Scientist: How can a small helical binder cover a site where exposed hydrophobic side chains lie beside lysines and arginines? The target is a bacterial ribosomal RNA adenine methylase transferase N-terminal domain-containing protein, possibly just one domain of it.

Target sequence: MEKILFIKEFMKNWNEVGSITPSSWFLIQKMLRTIDFDTARIIVEIGAGSGCITRELLKNMKTDSQLIIFETNTEFYRELKKIHDSRITVHNEPAVNIRKQLGGKQVDHIVSGIPLATLSPEDKENLLVICYKTLMPQGQYIQFQYSLESRGNLKNIFDEVKIGFTPLNIPPAFVYTCIKNKRAGESPVTPFDESRLRETIAAR

Starting minibinder, 72 residues: MSEEEKIQQLMEEFDEMLDEKYQKLEKSGGGSEPLKKFIEKFMKISEDFEKNPGSGNFKDFVQYMFSVLKAL

Predicted complex (target, then binder):
């Protein structure tokens, strides 16, 4: 409860305290440093908020690449729609609708600002499975969190999870870089985690 | 070099050293007491700054964090 309240309050202040940009800028740089923008064609952003990560993505992306955004908050959606850039598509929809909107197309990277700790266990698992299925092989799911609480969830779903830490953010943040090494449904899996994952992916 | 570029360079140097020390601690026992103490040190500094952000010079905050990291 205490961690959840702290995360909710900071996420609120993050969007409302847009004038404190140096801290958020450095967190964003740490999140994006593993993206090879020369090769990335399609990037999905979920939980874009006021667009702080969105703007940094667009600044680095090639002119022939695409950024597809999912944001449920109508006010943030309206702000994101004001971004005048031909590479961006903004959906006022929950991130679980990624596969519906993409029509089975896979993407190079997913960047998430969704506070996983605020999701029910079922919603968290469902979202992460959808993100995994949507990624190309060797694609990355990149997320910041203020705790290690969701580490197990990510490790159960993604083939590799690297965790970075930045104490220069206020509060300190963890950056999860989660990698899909294999195509969905192509490899044998262990009976516990991988068979559950394969069953979920196949039910698409 | 502009002030923004100097701050960016300082942040990059910090991140590089931090990643090196974090990885070394994670390898020696992942979730071990040294790693927890490492994280908790910085959590406390951040909490203290959050409670009293009034003087709020971000560059001084980064420099302080760097000095703490170098001592660890």

Colleague: It has to bury nonpolar surface while leaving charges with partners or water. All structures and binding effects here are computed, not measured. Each step edits the baseline, the best binder so far.

Scientist: Binder Y22, in helix 1, rests on target F165. What does Y22->F do?

Colleague: It is predicted to bind far better and becomes the baseline. The pose shifts, and F22 meets target I163, F165 and F174. Binder Q23 gains a hydrogen bond to the target's I163 backbone, and binder E26 gains salt bridges to target R151 and K155. Losing the hydroxyl probably makes the ring easier to bury.

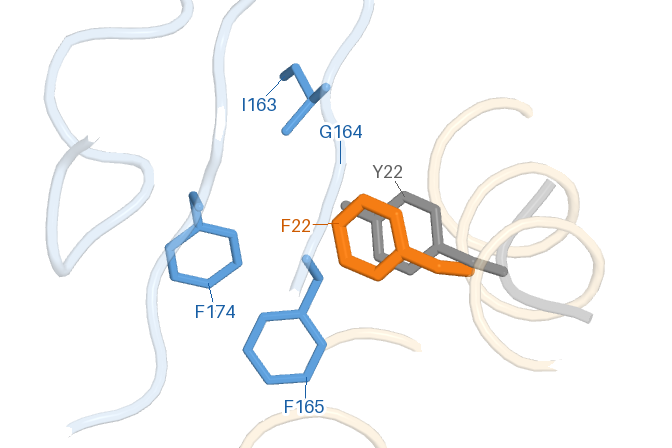
Y22->F, with the old side chain gray, the new one orange, and target I163, G164, F165 and F174 blue. In every panel, a dashed line is a polar contact in that particular model; the text counts only contacts that most of the models share.

Scientist: What about Q23->E, F38->I and F42->Q? Q23 makes that backbone bond, while in helix 2, F38 grazes target F165 and F42 lies against target F165 and P167.

Colleague: The combination is predicted to be severely damaging and is dropped. No reliable pose emerges, so the new contacts are unknown. Removing aromatic surface may be responsible, but the edits cannot be separated.

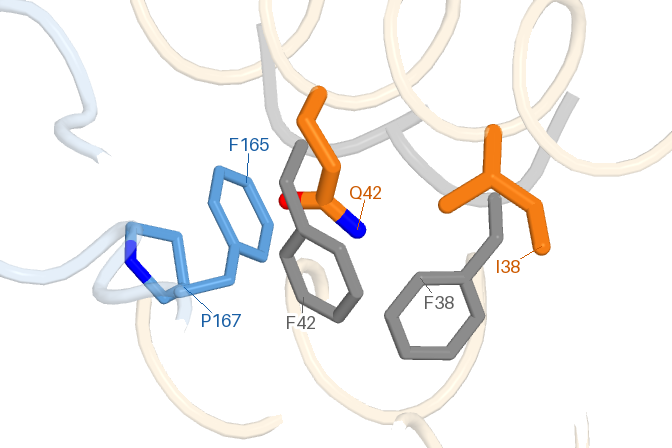
F42->Q and F38->I, overlaid on the baseline pose near target F165 and P167.

Scientist: And Q8->M with M65->L? Q8 now has no stable partner, and M65, in helix 3, touches target P167.

Colleague: This pair is predicted to bind better, and both edits carry forward. In a shifted pose, M8 reaches target K3 and I4, while L65 only brushes target L168. Binder E5 also meets target I4, though helix 1 loses contacts with target L168. Extra packing near the binder's N-terminus may explain the gain, but neither edit is isolated.

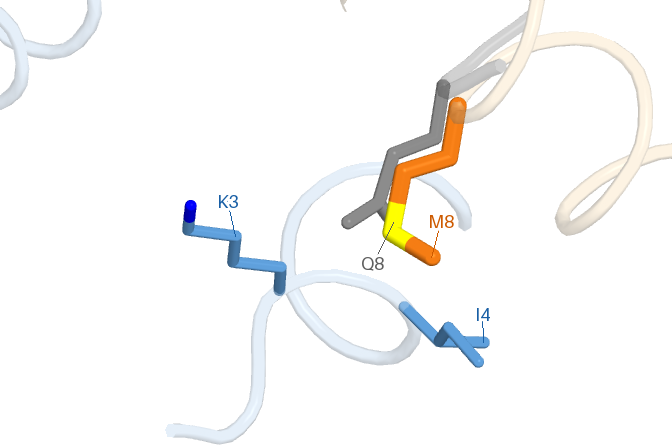
Q8->M near target K3 and I4, with the old binder overlaid on the new pose.

Scientist: In helix 1, L18 contacts target F165 and P167, and D19 forms salt bridges with target K30 and R33. What follows from L18->S and D19->N?

Colleague: The predicted effect is neutral, so the baseline stays. S18 still touches target P167, and N19 hydrogen-bonds to the target's F165 backbone. That bond and renewed packing on target L168 may offset the losses.

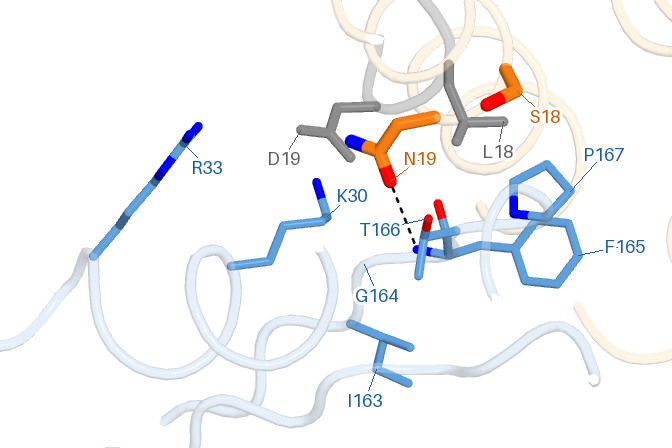
L18->S and D19->N beside target K30, R33, F165 and P167.

Scientist: P34, in helix 2, has no lasting target contact. Does P34->A matter?

Colleague: It is predicted to be tolerated, without gain, and is not kept. A34 also lacks a steady partner, which probably explains why.

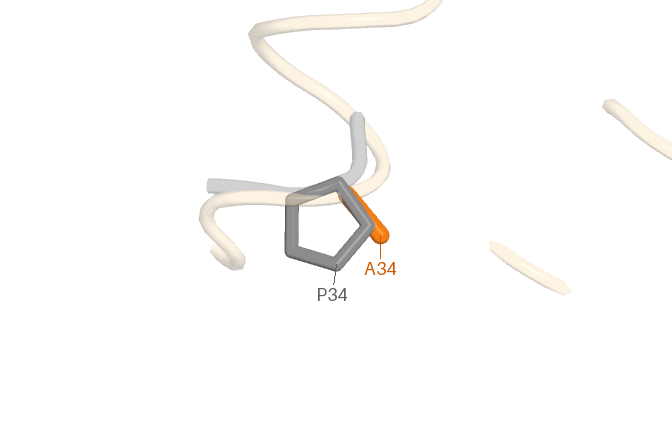
P34->A, with no target residue near enough to draw.

Scientist: Take M11->A, F14->V and G30->E. Binder M11 touches target I7 and F26, F14 touches target P167, and loop residue G30 skims target L148 and R151.

Colleague: Together they are predicted to be strongly advantageous and form the new baseline. A11 retains target F26, while V14 and E30 have no steady contacts. Binder M8 moves from target K3 and I4 to I7 and F10, and binder E4 reaches target M11. Smaller side chains may let helix 1 seat better, though the credit belongs to the group.

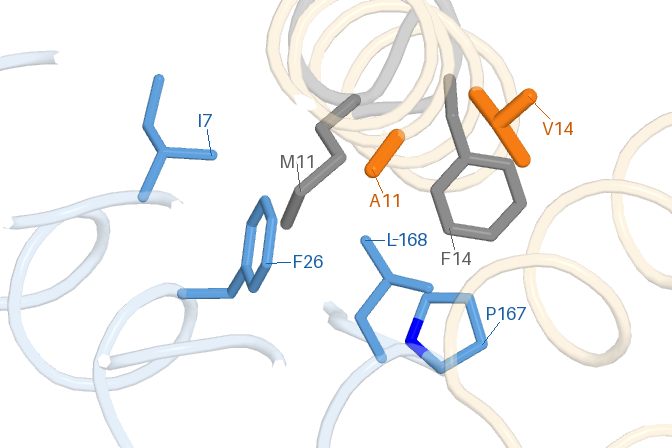
M11->A and F14->V with target I7, F26, P167 and L168.

Scientist: How about E5->M, A11->S and F58->Q? E5 touches target I4, and A11 target F26. F58, in helix 3, nestles among target F10, M11, W14 and F26, with a backbone hydrogen bond to target N15.

Colleague: That variant is predicted to bind far worse and is discarded. M5 meets target I7 and S11 keeps target F26, but Q58 merely grazes target P22. Removing the ring from its hydrophobic cluster is the likeliest cause, although the other edits may contribute.

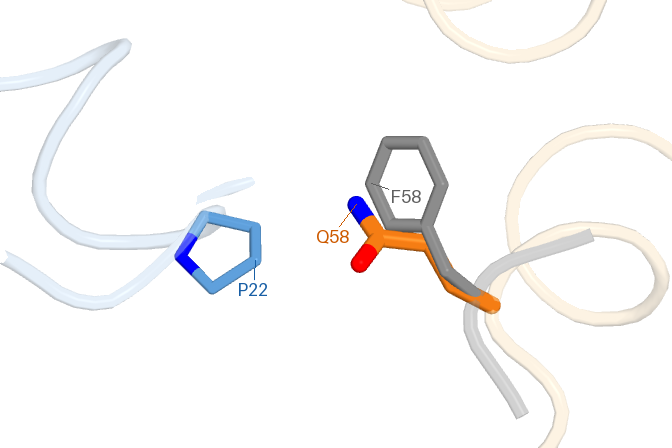
F58->Q near target P22, with the old binder overlaid on the new pose.

Scientist: What of F42->L with L65->F? F42 covers target F165 and P167, and L65 now sits against target P167 and L168.

Colleague: They are predicted to be highly deleterious, and neither is kept. Both new residues retain those partners, so local contacts don't explain it. Helix 1 loses contacts with target K8, M11 and F165, suggesting that altered shapes disturb the wider fit.

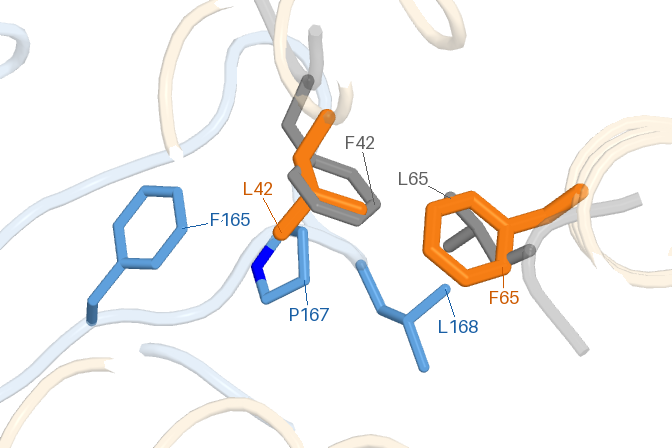
F42->L and L65->F by target F165, P167 and L168, with the old binder overlaid on the new pose.

Scientist: And E4->K with F42->N? E4 lies against target K8 and M11, and F42 against target F165 and P167.

Colleague: The pair is predicted to bind worse, leaving the baseline unchanged. The pose shifts, K4 only brushes target W14 and S19, and N42 keeps target F165 but loses P167. Either the charge reversal near a target lysine or the missing ring could be responsible.

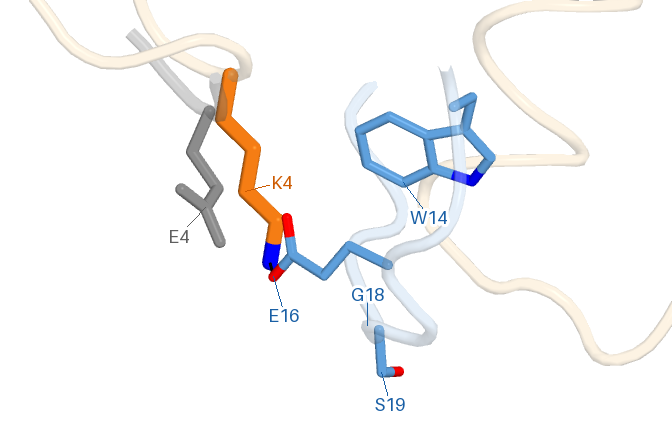
E4->K near target W14 and S19, with the old binder overlaid on the new pose.

Scientist: What does D19->N do alone? Here D19 contacts target K30, G164 and F165, forming salt bridges with K30 and R33 and a hydrogen bond to the F165 backbone.

Colleague: It is predicted to be neutral and is not adopted. N19 keeps only the backbone bond, while binder Q23 regains its bond to target I163. The salt bridges seem dispensable, perhaps because water competes for those charges.

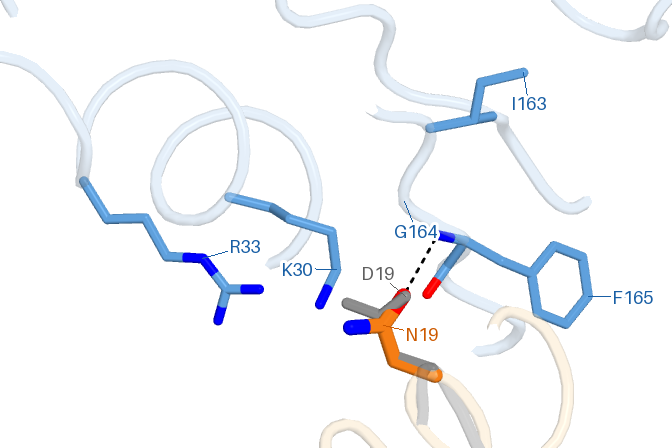
D19->N with target K30, R33, I163, G164 and F165.

Scientist: Suppose D19->N comes with E50->K. D19 starts with those same partners, and E50, in helix 2, touches target S19 and I170.

Colleague: Predicted binding is about the same, so the baseline holds. N19 again bonds to the target's F165 backbone, and K50 keeps target I170. That contact probably uses the side chain's carbon stem, which either residue supplies.

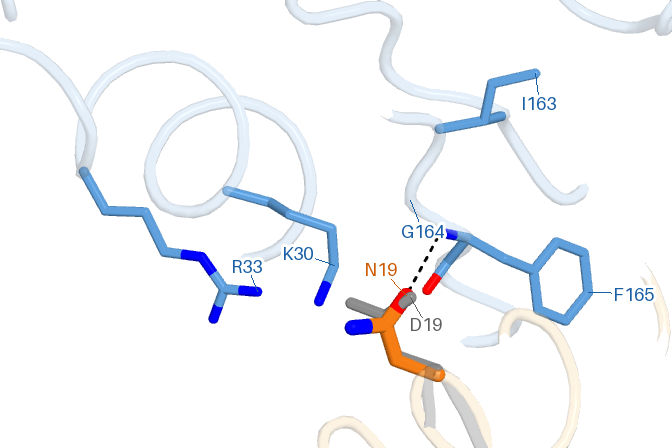
D19->N in the paired variant, near target K30, R33 and F165.

Scientist: Now consider E12->A, D19->N and M43->E. E12 skims target F26, D19 has its salt bridges and backbone bond, and M43, in helix 2, presses on target P172 and F174.

Colleague: This step is predicted to be very damaging and is dropped. A12 grazes target K3 and F26, N19 keeps its backbone bond, and E43 scarcely reaches target P172. Helix 3 also loses contacts at target W14 and N15. Since D19->N alone is tolerated, suspicion falls on the others, especially the charge introduced at a hydrophobic patch.

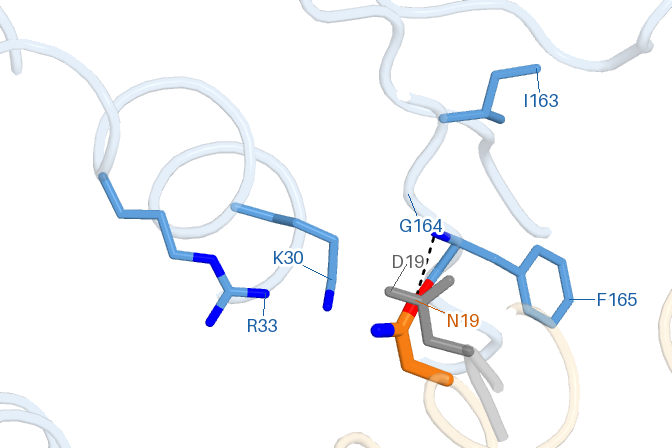
D19->N in the triple variant, beside target K30, R33 and F165.

Scientist: What about F42->N by itself, replacing the ring on target F165 and P167?

Colleague: It is predicted to be deleterious, so F42 stays. N42 touches only target F165, and binder D19 loses its packing against target K30. A small polar amide apparently cannot cover this surface as phenylalanine does.

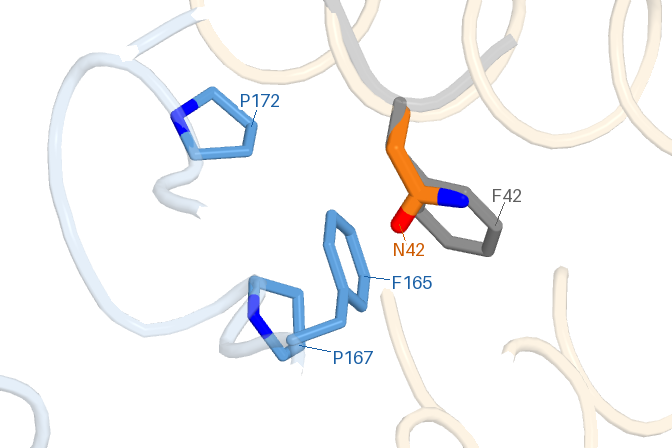
F42->N with target F165, P167 and P172.

Scientist: And A11->Q, D15->G and E26->A, all in helix 1? A11 touches target F26. D15 contacts target F26 and L168, pairs with K30 and hydrogen-bonds to T166. E26 pairs with target R151 and K155 and touches I163.

Colleague: The variant is predicted to bind far worse and is set aside, with no dependable pose to inspect. Lost polar contacts, crowding at binder position 11 and a helix loosened by glycine are all plausible causes.

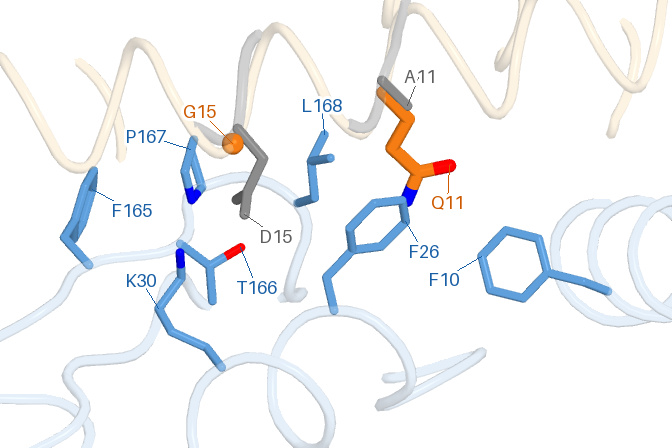
D15->G and A11->Q, overlaid on the baseline pose near target F26, K30, T166 and L168.

Scientist: How do F42->W and E50->T fare? F42 rests on target F165 and P167, and E50 on target S19 and I170.

Colleague: They are predicted to bind worse and are not kept. T50 retains both partners, whereas W42 makes only glancing contact with target F165 and P172. The larger ring may fit poorly, though this step does not isolate it.

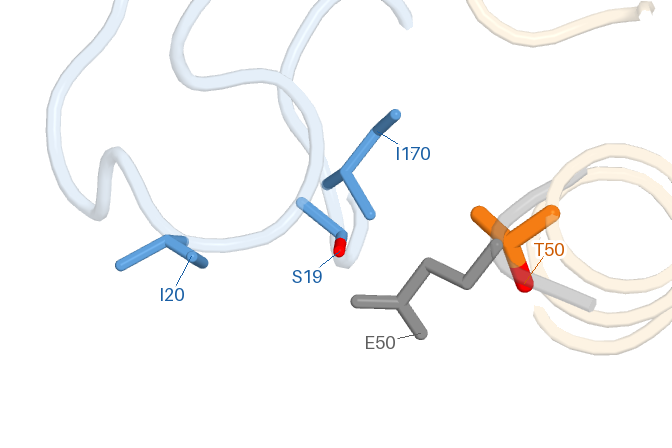
E50->T beside target S19, I20 and I170.

Scientist: Which design comes out best overall?

Colleague: The one carrying Q8->M, M11->A, F14->V, Y22->F, G30->E and M65->L. It is predicted to bind far better than the start, with a confidently modelled interface.

Final sequence: MSEEEKIMQLAEEVDEMLDEKFQKLEKSGEGSEPLKKFIEKFMKISEDFEKNPGSGNFKDFVQYLFSVLKAL

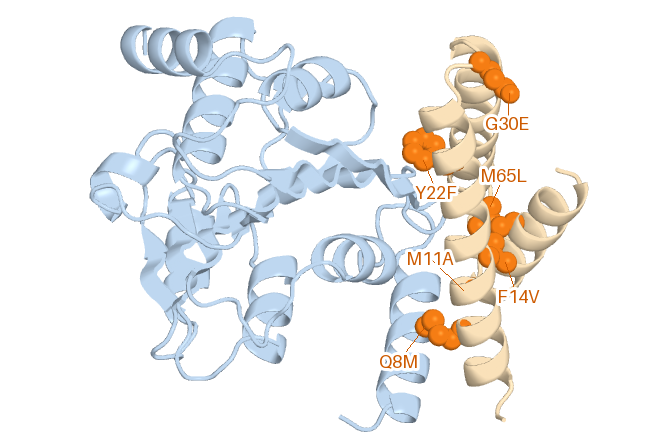
The final complex, with the target pale blue, the binder pale orange, and side chains that differ from the start as orange spheres.

Scientist: So what does this target want from a binder?

Colleague: The predictions favor well-fitted hydrophobic side chains on two patches. Binder F22, F42 and M43 cover the target's strands and loop around F165, P167, P172 and F174, while binder M8 and F58 engage the helical patch around target F10 and F26. Phenylalanine at binder positions 22 and 42 has the clearest support. Grouped edits also suggest keeping positions 11 and 14 small, leucine at 65, and D15 and E26 facing the target's positive charges.

Binder position 19 accepts aspartate or asparagine, both bonding to the target backbone, and position 50 appears to accept either charge. The predictions disfavor tyrosine at 22 and asparagine at 42, and, less certainly, other shapes at 42, a charge at 43 or a polar side chain at 58.